Designing a nanobody against a ribbon-helix-helix antitoxin

The target is a ribbon-helix-helix domain protein from Peptoniphilaceae, the antitoxin of a toxin-antitoxin system.

Target sequence: MDKEKTIDIIAKDMSISKEDAQRMYENIGSFSDILKKAVVGYFNGERKNYSYKGVSIKDIMEKENASYLNAIFSMDLLMKNPEILQFYDKFTFKKDRVIGKND

Starting nanobody, numbered sequentially along the chain: QVQLQESGGGLVQAGGSLRLSCKASGISSKIYIATWYRQAPGKERELVALITPSGRGHTVDSVKGRFTISRDNVQNTVYLEMNNLKPEDTAVYYCNAYDRAGSDQYWGQGTQVTVSS

Predicted starting complex, target first:
Amino acid sequence: MDKEKTIDIIAKDMSISKEDAQRMYENIGSFSDILKKAVVGYFNGERKNYSYKGVSIKDIMEKENASYLNAIFSMDLLMKNPEILQFYDKFTFKKDRVIGKND
Amino acid sequence: QVQLQESGGGLVQAGGSLRLSCKASGISSKIYIATWYRQAPGKERELVALITPSGRGHTVDSVKGRFTISRDNVQNTVYLEMNNLKPEDTAVYYCNAYDRAGSDQYWGQGTQVTVSS
Repeated sequence: MDKEKTIDIIAKDMSISKEDAQRMYENIGSFSDILKKAVVGYFNGERKNYSYKGVSIKDIMEKENASYLNAIFSMDLLMKNPEILQFYDKFTFKKDRVIGKND
Repeated sequence: QVQLQESGGGLVQAGGSLRLSCKASGISSKIYIATWYRQAPGKERELVALITPSGRGHTVDSVKGRFTISRDNVQNTVYLEMNNLKPEDTAVYYCNAYDRAGSDQYWGQGTQVTVSS
């Protein structure tokens, strides 16, 4: 995928500046192999529901009202900062009910 | 340079309320996820609340129904509204923010909350 075209798509999808989208594009190099596959798949029209420790891309999309591409970047953040997974982790079903969401 | 400045802490009687603020400066409106942590004397720092970019707030069980996290993206500020405070809520409260573009994490210096019985 063309670097400049990819940056433009990120910027439009997330409603952010081209400068910020470029920084996000550069961050893809640090993604896990699963998330790199998710990015490649996205640009090939795929929307596979990859997961990490019980939190899937679809879970993030629903909880954040986020696009698939946005959820990939969110999952990278969760993988690098696992302590915040508790707010997304469906393996802790009773924890989810007990935490209570401020929707 | 990103700076987080907490305010709104203080001394309050049990059952009282406080509103903490966390103002971000040096950030080009890019606070992604923000959290509040607290640390009581002699205890480990613990998560209290998280707010997403879309404004959805989440709180841990021990403060559910009493604390509300919110954000103002125009002012680049995150709030923690604390109601029905209990002595066990006494702690230094820290604001934390994640920068989406760089995956960087920033911390404030903390604000003291003391709840007297």

All structures and binding outcomes here are computed by a model rather than measured.

1. Problem: For predicted binding, is the nanobody candidate I31L+Y98K+D104R an upgrade or a downgrade? Solution: A large upgrade, and the new baseline. In CDR1, L31 rests against target I16, D20 and M24, where isoleucine had no stable contact. In CDR3, K98 keeps tyrosine's contacts with target L77 and N81, reaches I84 and forms a salt bridge to E83. Position 104 stays unengaged. Added burial and charge pairing plausibly help, though neither is tested alone.

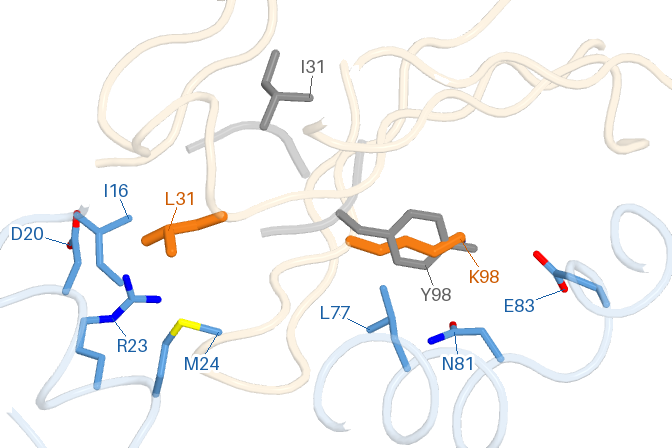
Y98K and I31L near target I16, D20, M24 and E83, with old side chains gray, new ones orange and target residues blue. In every panel, a dashed line is a polar contact in that particular model; the text counts only contacts that most of the models share.

2. Problem: Is R100Y+A101L+S103V predicted to bind more poorly than the baseline? Solution: Yes, much more poorly. These CDR3 mutations remove hydrogen bonds from R100 to target N27, N70 and S74, and from S103 to target N27 and K80. Y100 and V103 merely touch target S74 and N27, respectively, which probably cannot compensate in this pose.

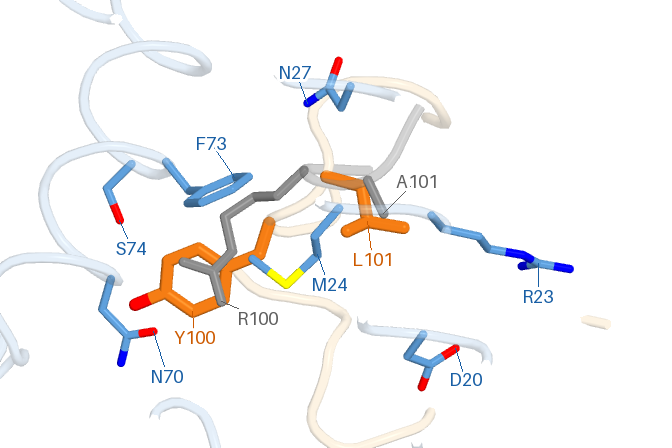
R100Y and A101L near target R23, M24, N27, N70 and S74.

3. Problem: Is predicted binding gained or reduced with A101L alone? Solution: Reduced. Alanine sits against target R23 and M24, whereas leucine meets D20 and R23. The larger side chain may fit poorly with the loop arranged this way.

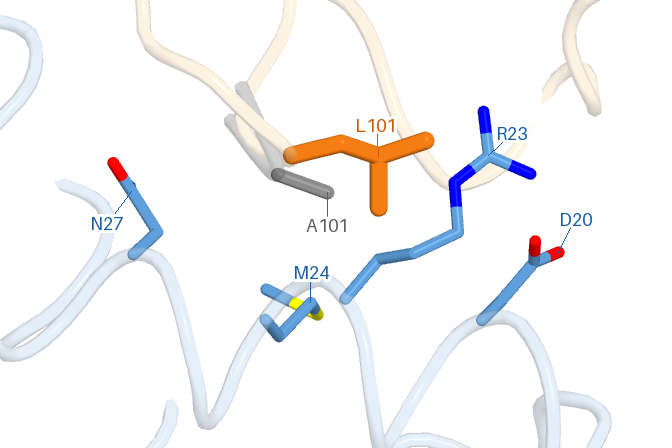
A101L near target D20, R23 and M24.

4. Problem: Is I33K+D99S+A101D+Q105W a predicted upgrade or downgrade? Solution: A large downgrade, with no reliable placement on the target. In the baseline, I33 touches target L77, D99 pairs with target R23, A101 meets target R23 and M24, and Q105 hydrogen-bonds to target N81. Putting charges at nonpolar contacts while removing a salt bridge may be too disruptive.

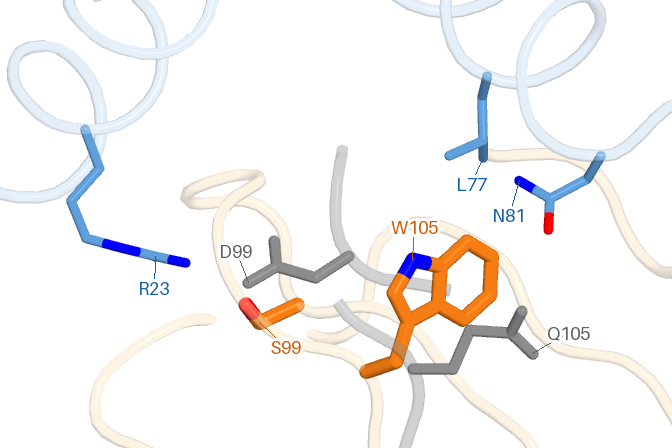
Q105W and D99S laid onto the baseline pose, near target R23, L77 and N81.

5. Problem: Is L50V+S54G+H58Y expected to be a poorer binder? Solution: No, an equivalent one, so the baseline stands. In CDR2, V50 retains leucine's contacts with target I84 and F87. G54 gives up a hydrogen bond to the backbone of target E64, while Y58 stays against target F87 and adds K63. These differences may cancel.

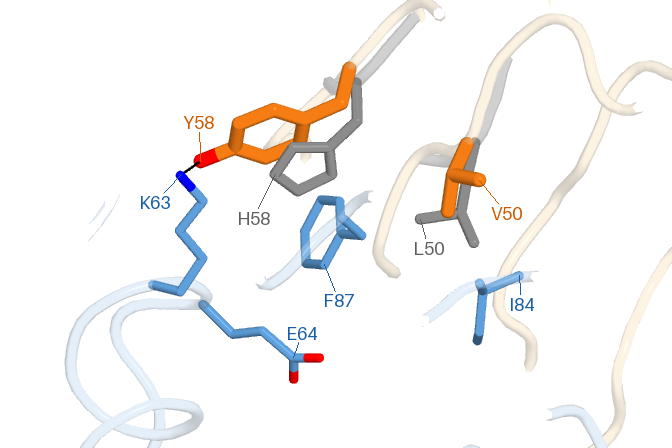
H58Y and L50V near target K63, I84 and F87.

6. Problem: Does L31M+K98Y+S103V gain or lose predicted binding? Solution: It loses a great deal. The pose moves, and M31 holds none of leucine's contacts. Y98 hydrogen-bonds to target N81 but lacks the salt bridge to E83, and V103 cannot make serine's side-chain hydrogen bonds. Binder K30 also leaves target S15 and I16, suggesting a loosened CDR1.

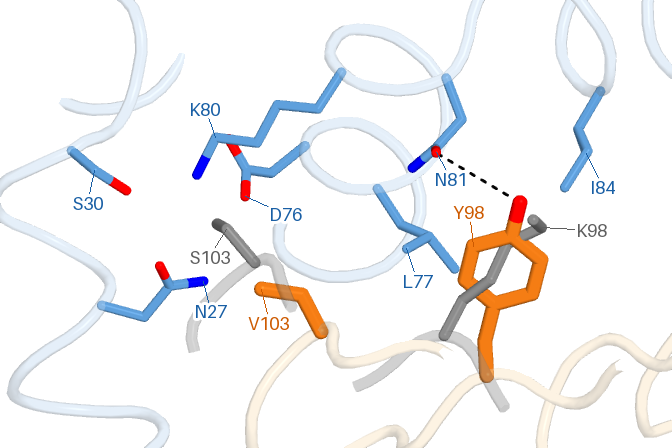
K98Y and S103V near target N27, L77, K80 and N81.

7. Problem: Does the model make S54T+R56K+D99Y+G102Y an upgrade or a downgrade? Solution: A downgrade. T54 preserves serine's hydrogen bond, but K56 loses arginine's bond to the backbone of target K63. Y99 forfeits the salt bridge to target R23, while Y102 gains contact with R23 and a hydrogen bond to target E26. The contacts single out no culprit.

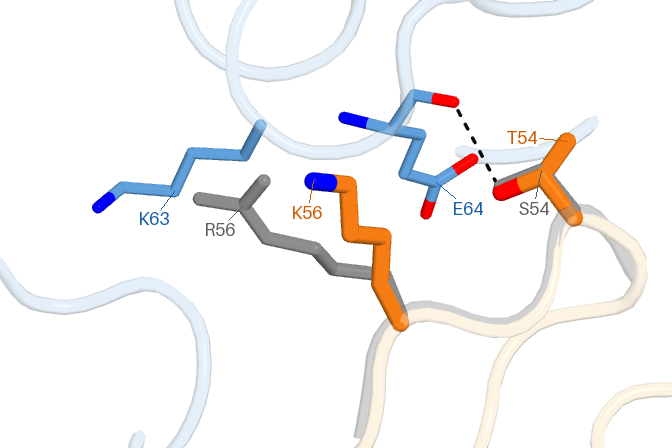
R56K and S54T near target K63 and E64.

8. Problem: Is S103V alone a poorer predicted binder? Solution: Yes, by far. Serine hydrogen-bonds to target N27 and K80, whereas valine only leans against N27. The pose shifts, binder K30 disengages, and the backbone of binder R100 loses its bond to target N27. The hydroxyl apparently anchors this arrangement of CDR3, which could also explain much of candidates 2 and 6.

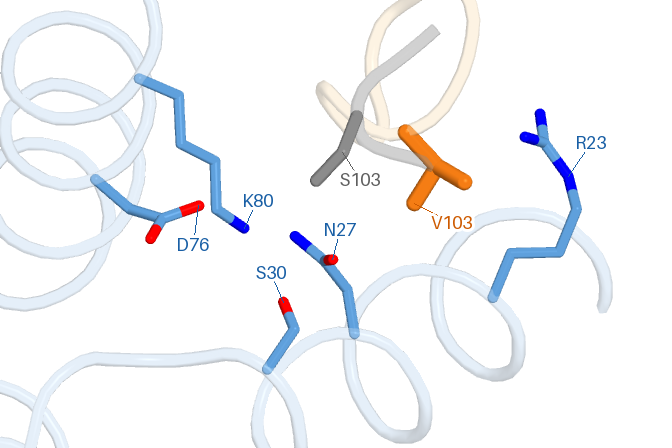
S103V near target N27, S30, D76 and K80.

9. Problem: Is modelled binding gained or reduced with L31A+L50F+S54G+R100E? Solution: Greatly reduced. In a shifted pose, A31 only grazes target D20, leaving I16 and M24. G54 loses its hydrogen bond to target E64, and E100 lacks arginine's bond to target N70. F50 keeps leucine's partners. The cost may be spread over several sites.

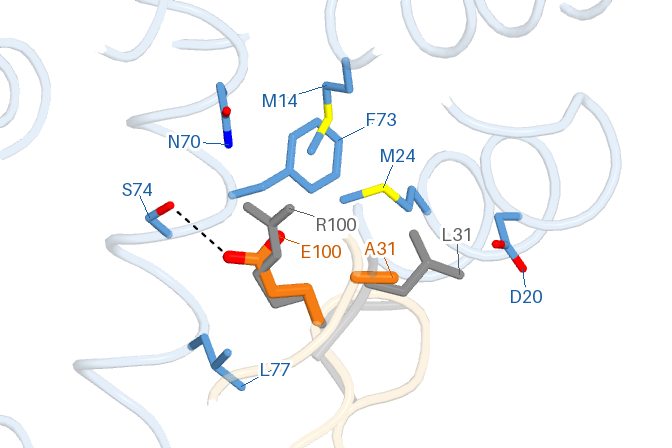
R100E and L31A near target D20, M24, N70 and S74.

10. Problem: Is L31R an upgrade or a downgrade in predicted binding? Solution: Neither; a sideways move, and L31 stays. Arginine exchanges nonpolar contact with target I16 and M24 for a salt bridge to D20. It also approaches the positive target R23, which loses its pairing with binder D99. Gains and losses seem to balance.

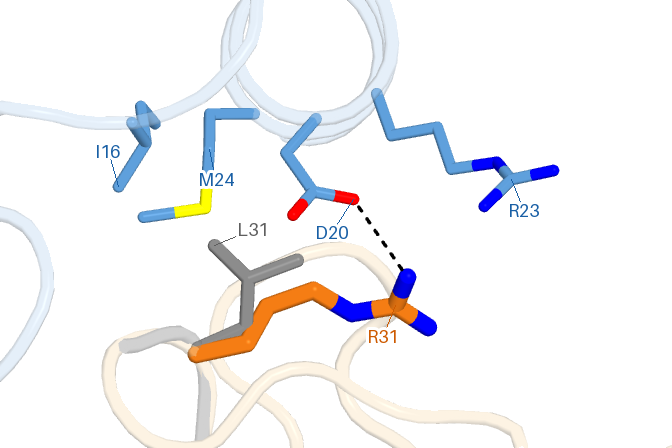
L31R near target I16, D20, R23 and M24.

11. Problem: Is S28R+L50F+T52I predicted to bind less well than the baseline? Solution: Yes, less well. R28, like serine, hardly reaches the target, F50 still meets target I84 and F87, and I52 adds target Y88 to its E64 contact. However, the pose moves and binder K30 and L31 leave target I16. Extra bulk in CDR2 may displace CDR1.

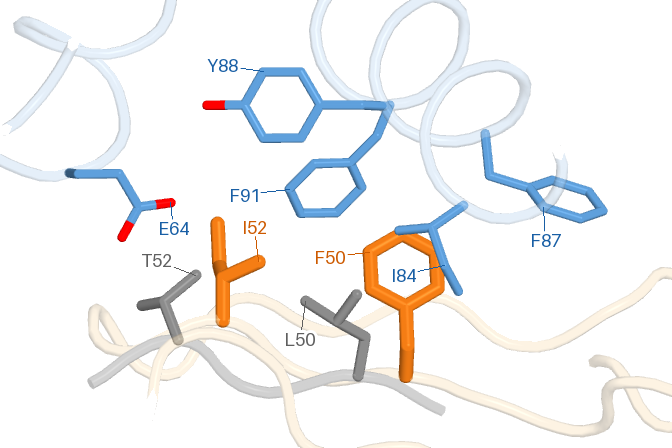
L50F and T52I near target E64, I84, F87 and Y88.

12. Problem: Is predicted binding gained or reduced with L31F+T59G+D99Q+R100S? Solution: Sharply reduced. The binder shifts, F31 swaps leucine's partners for target M14, and G59 loses a marginal contact with target F87. Q99 and S100 only brush target L77, surrendering the salt bridge to R23 and the bonds to N27, N70 and S74. CDR3 probably retains too little grip.

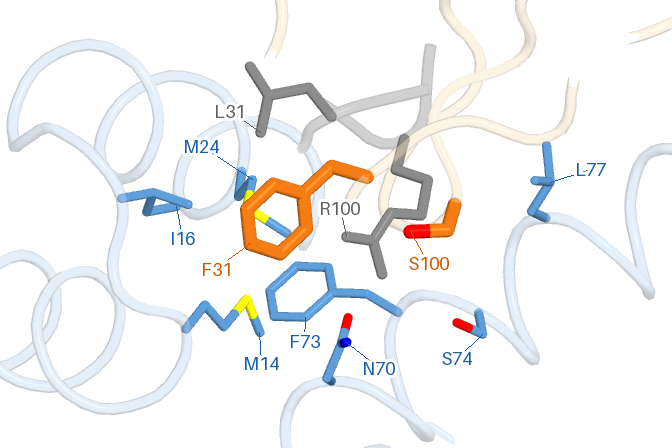
R100S and L31F near target M14, N70, S74 and L77.

13. Problem: Is K98Y+R100F+A101L+G102S a predicted upgrade or downgrade? Solution: An upgrade, and the new baseline. CDR3 settles into a different pose. Y98 gives up the salt bridge to target E83, lies against F73, D76 and L77, and hydrogen-bonds to D76. F100 trades arginine's hydrogen bonds for packing with target N70 and F73. L101 meets target D20 and M24, its backbone bonding to N27, while position 102 remains peripheral. Since A101L loses alone, the mutations probably depend on one another, with both new rings gathering at target F73.

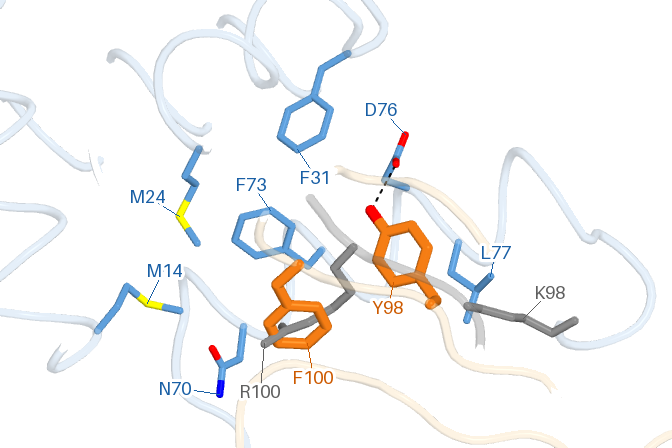
K98Y and R100F near target N70, F73, D76 and L77.

14. Problem: Is I33V+F100Y+R104D a poorer binder in the model? Solution: Yes, poorer. V33 keeps target L77 but loses S74. Y100 leaves target F73 for M24, S74 and L77, hydrogen-bonding to S74, and position 104 remains unengaged. As the pose shifts, framework residue Y37 loses its bonds to target N81 and E83. The new hydroxyl may draw the ring from a better site.

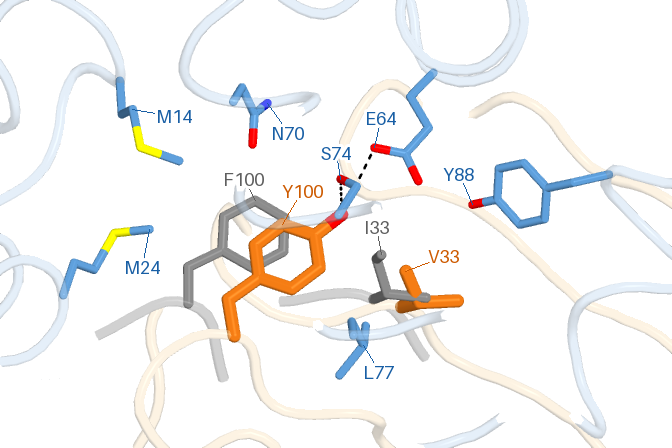
F100Y and I33V near target M24, N70, S74 and L77.

15. Problem: Does predicted binding rise or fall with L50F+Y98G+F100L+S103D? Solution: It falls steeply, and the model cannot settle on a complex. The candidate enlarges the side chain facing target I84 and F87, removes both rings beside target F73, and puts an acid at 103, whose backbone bonds to target K80. Losing the rings is a plausible cause, though not isolated.

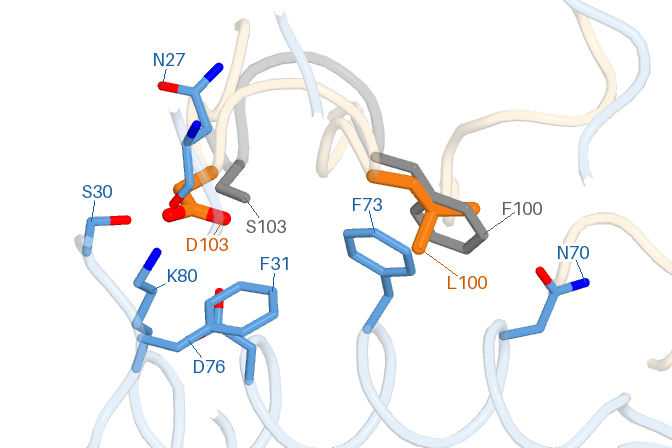
S103D and F100L laid onto the baseline pose, near target N27, F73, D76 and K80.

16. Problem: Is R56K expected to be an upgrade or a downgrade? Solution: Neither, so R56 remains. Lysine keeps the contact with target E64 and drops the hydrogen bond to the backbone of target K63, which therefore seems dispensable.

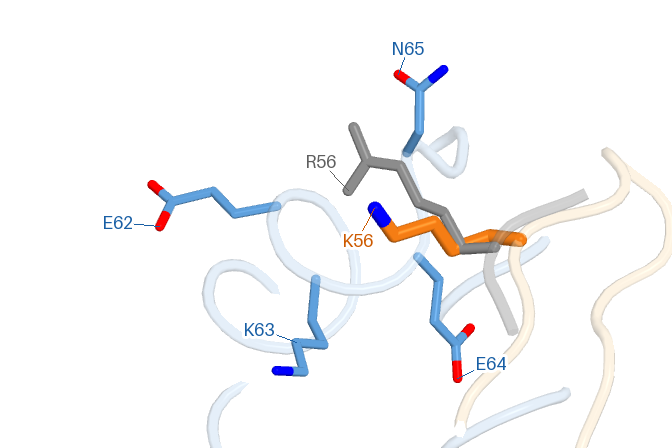
R56K near target K63 and E64.

17. Problem: Is S103V a poorer predicted binder than the current baseline? Solution: No, it is a better one, and is kept. Here S103 bonds to target K80 only through its backbone, so the hydroxyl has less to offer than in candidate 8. Valine nestles against target N27 and F31. The same mutation has the opposite effect, apparently because the rearranged loop brings it within reach of a nonpolar partner.

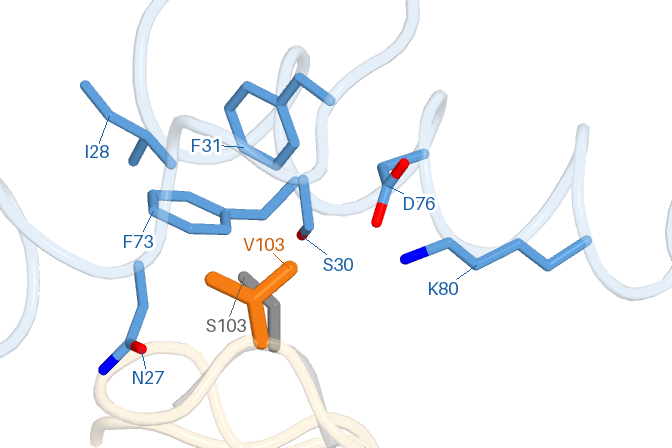
S103V near target N27, F31 and K80.

18. Problem: Is computed binding gained or reduced with T59W+L101G+S102E+Q105K? Solution: Heavily reduced, with no dependable docking. G101 removes the side chain lying against target D20, R23 and M24, and K105 replaces a glutamine that touches target L77 and hydrogen-bonds to N81. Positions 59 and 102 previously made little contact. The lost CDR3 interactions may be responsible, but new bulk or charge could contribute.

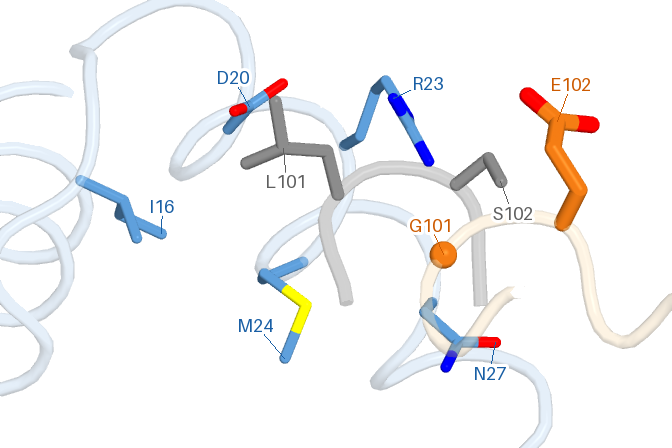
L101G and S102E laid onto the baseline pose, near target D20, R23, M24 and N27.

The best design is candidate 17, which carries I31L+R100F+A101L+G102S+S103V+D104R, with Y98 restored. It is predicted to bind far better than the starting nanobody, through a confidently modelled interface.

Final sequence: QVQLQESGGGLVQAGGSLRLSCKASGISSKLYIATWYRQAPGKERELVALITPSGRGHTVDSVKGRFTISRDNVQNTVYLEMNNLKPEDTAVYYCNAYDFLSVRQYWGQGTQVTVSS

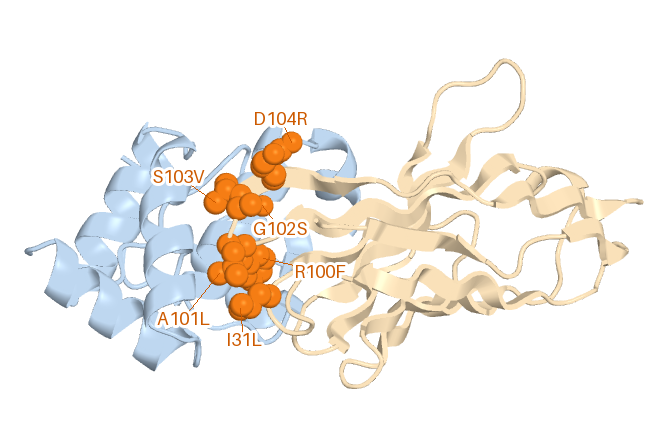
The whole final complex, with the target pale blue, the binder pale orange and side chains that differ from the start as orange spheres.

What does this target want from a binder? The predictions favor a largely nonpolar CDR3, supported by well-placed hydrogen bonds. Aromatic Y98 and F100 meet target F73, with Y98 also bonding to D76. Aliphatic L101 covers target D20, R23 and M24, V103 meets target N27 and F31, and polar Q105 bonds to target N81. In CDR1, aliphatic L31 and I33 contact target I16 and L77, respectively. Binder L47, L50, H58 and V60 surround target F87, while binder Y37 bonds to target E83. Arginine or lysine serves equally at binder position 56.

The predictions discourage stripping side chains from the CDR3 contacts, placing acids at binder positions 101 to 103, or enlarging L50 to phenylalanine, although these changes appear only in combinations. Above all, they favor choosing CDR3 residues together: position 103 prefers serine while the loop relies on polar contacts, and valine once the aromatic arrangement is in place.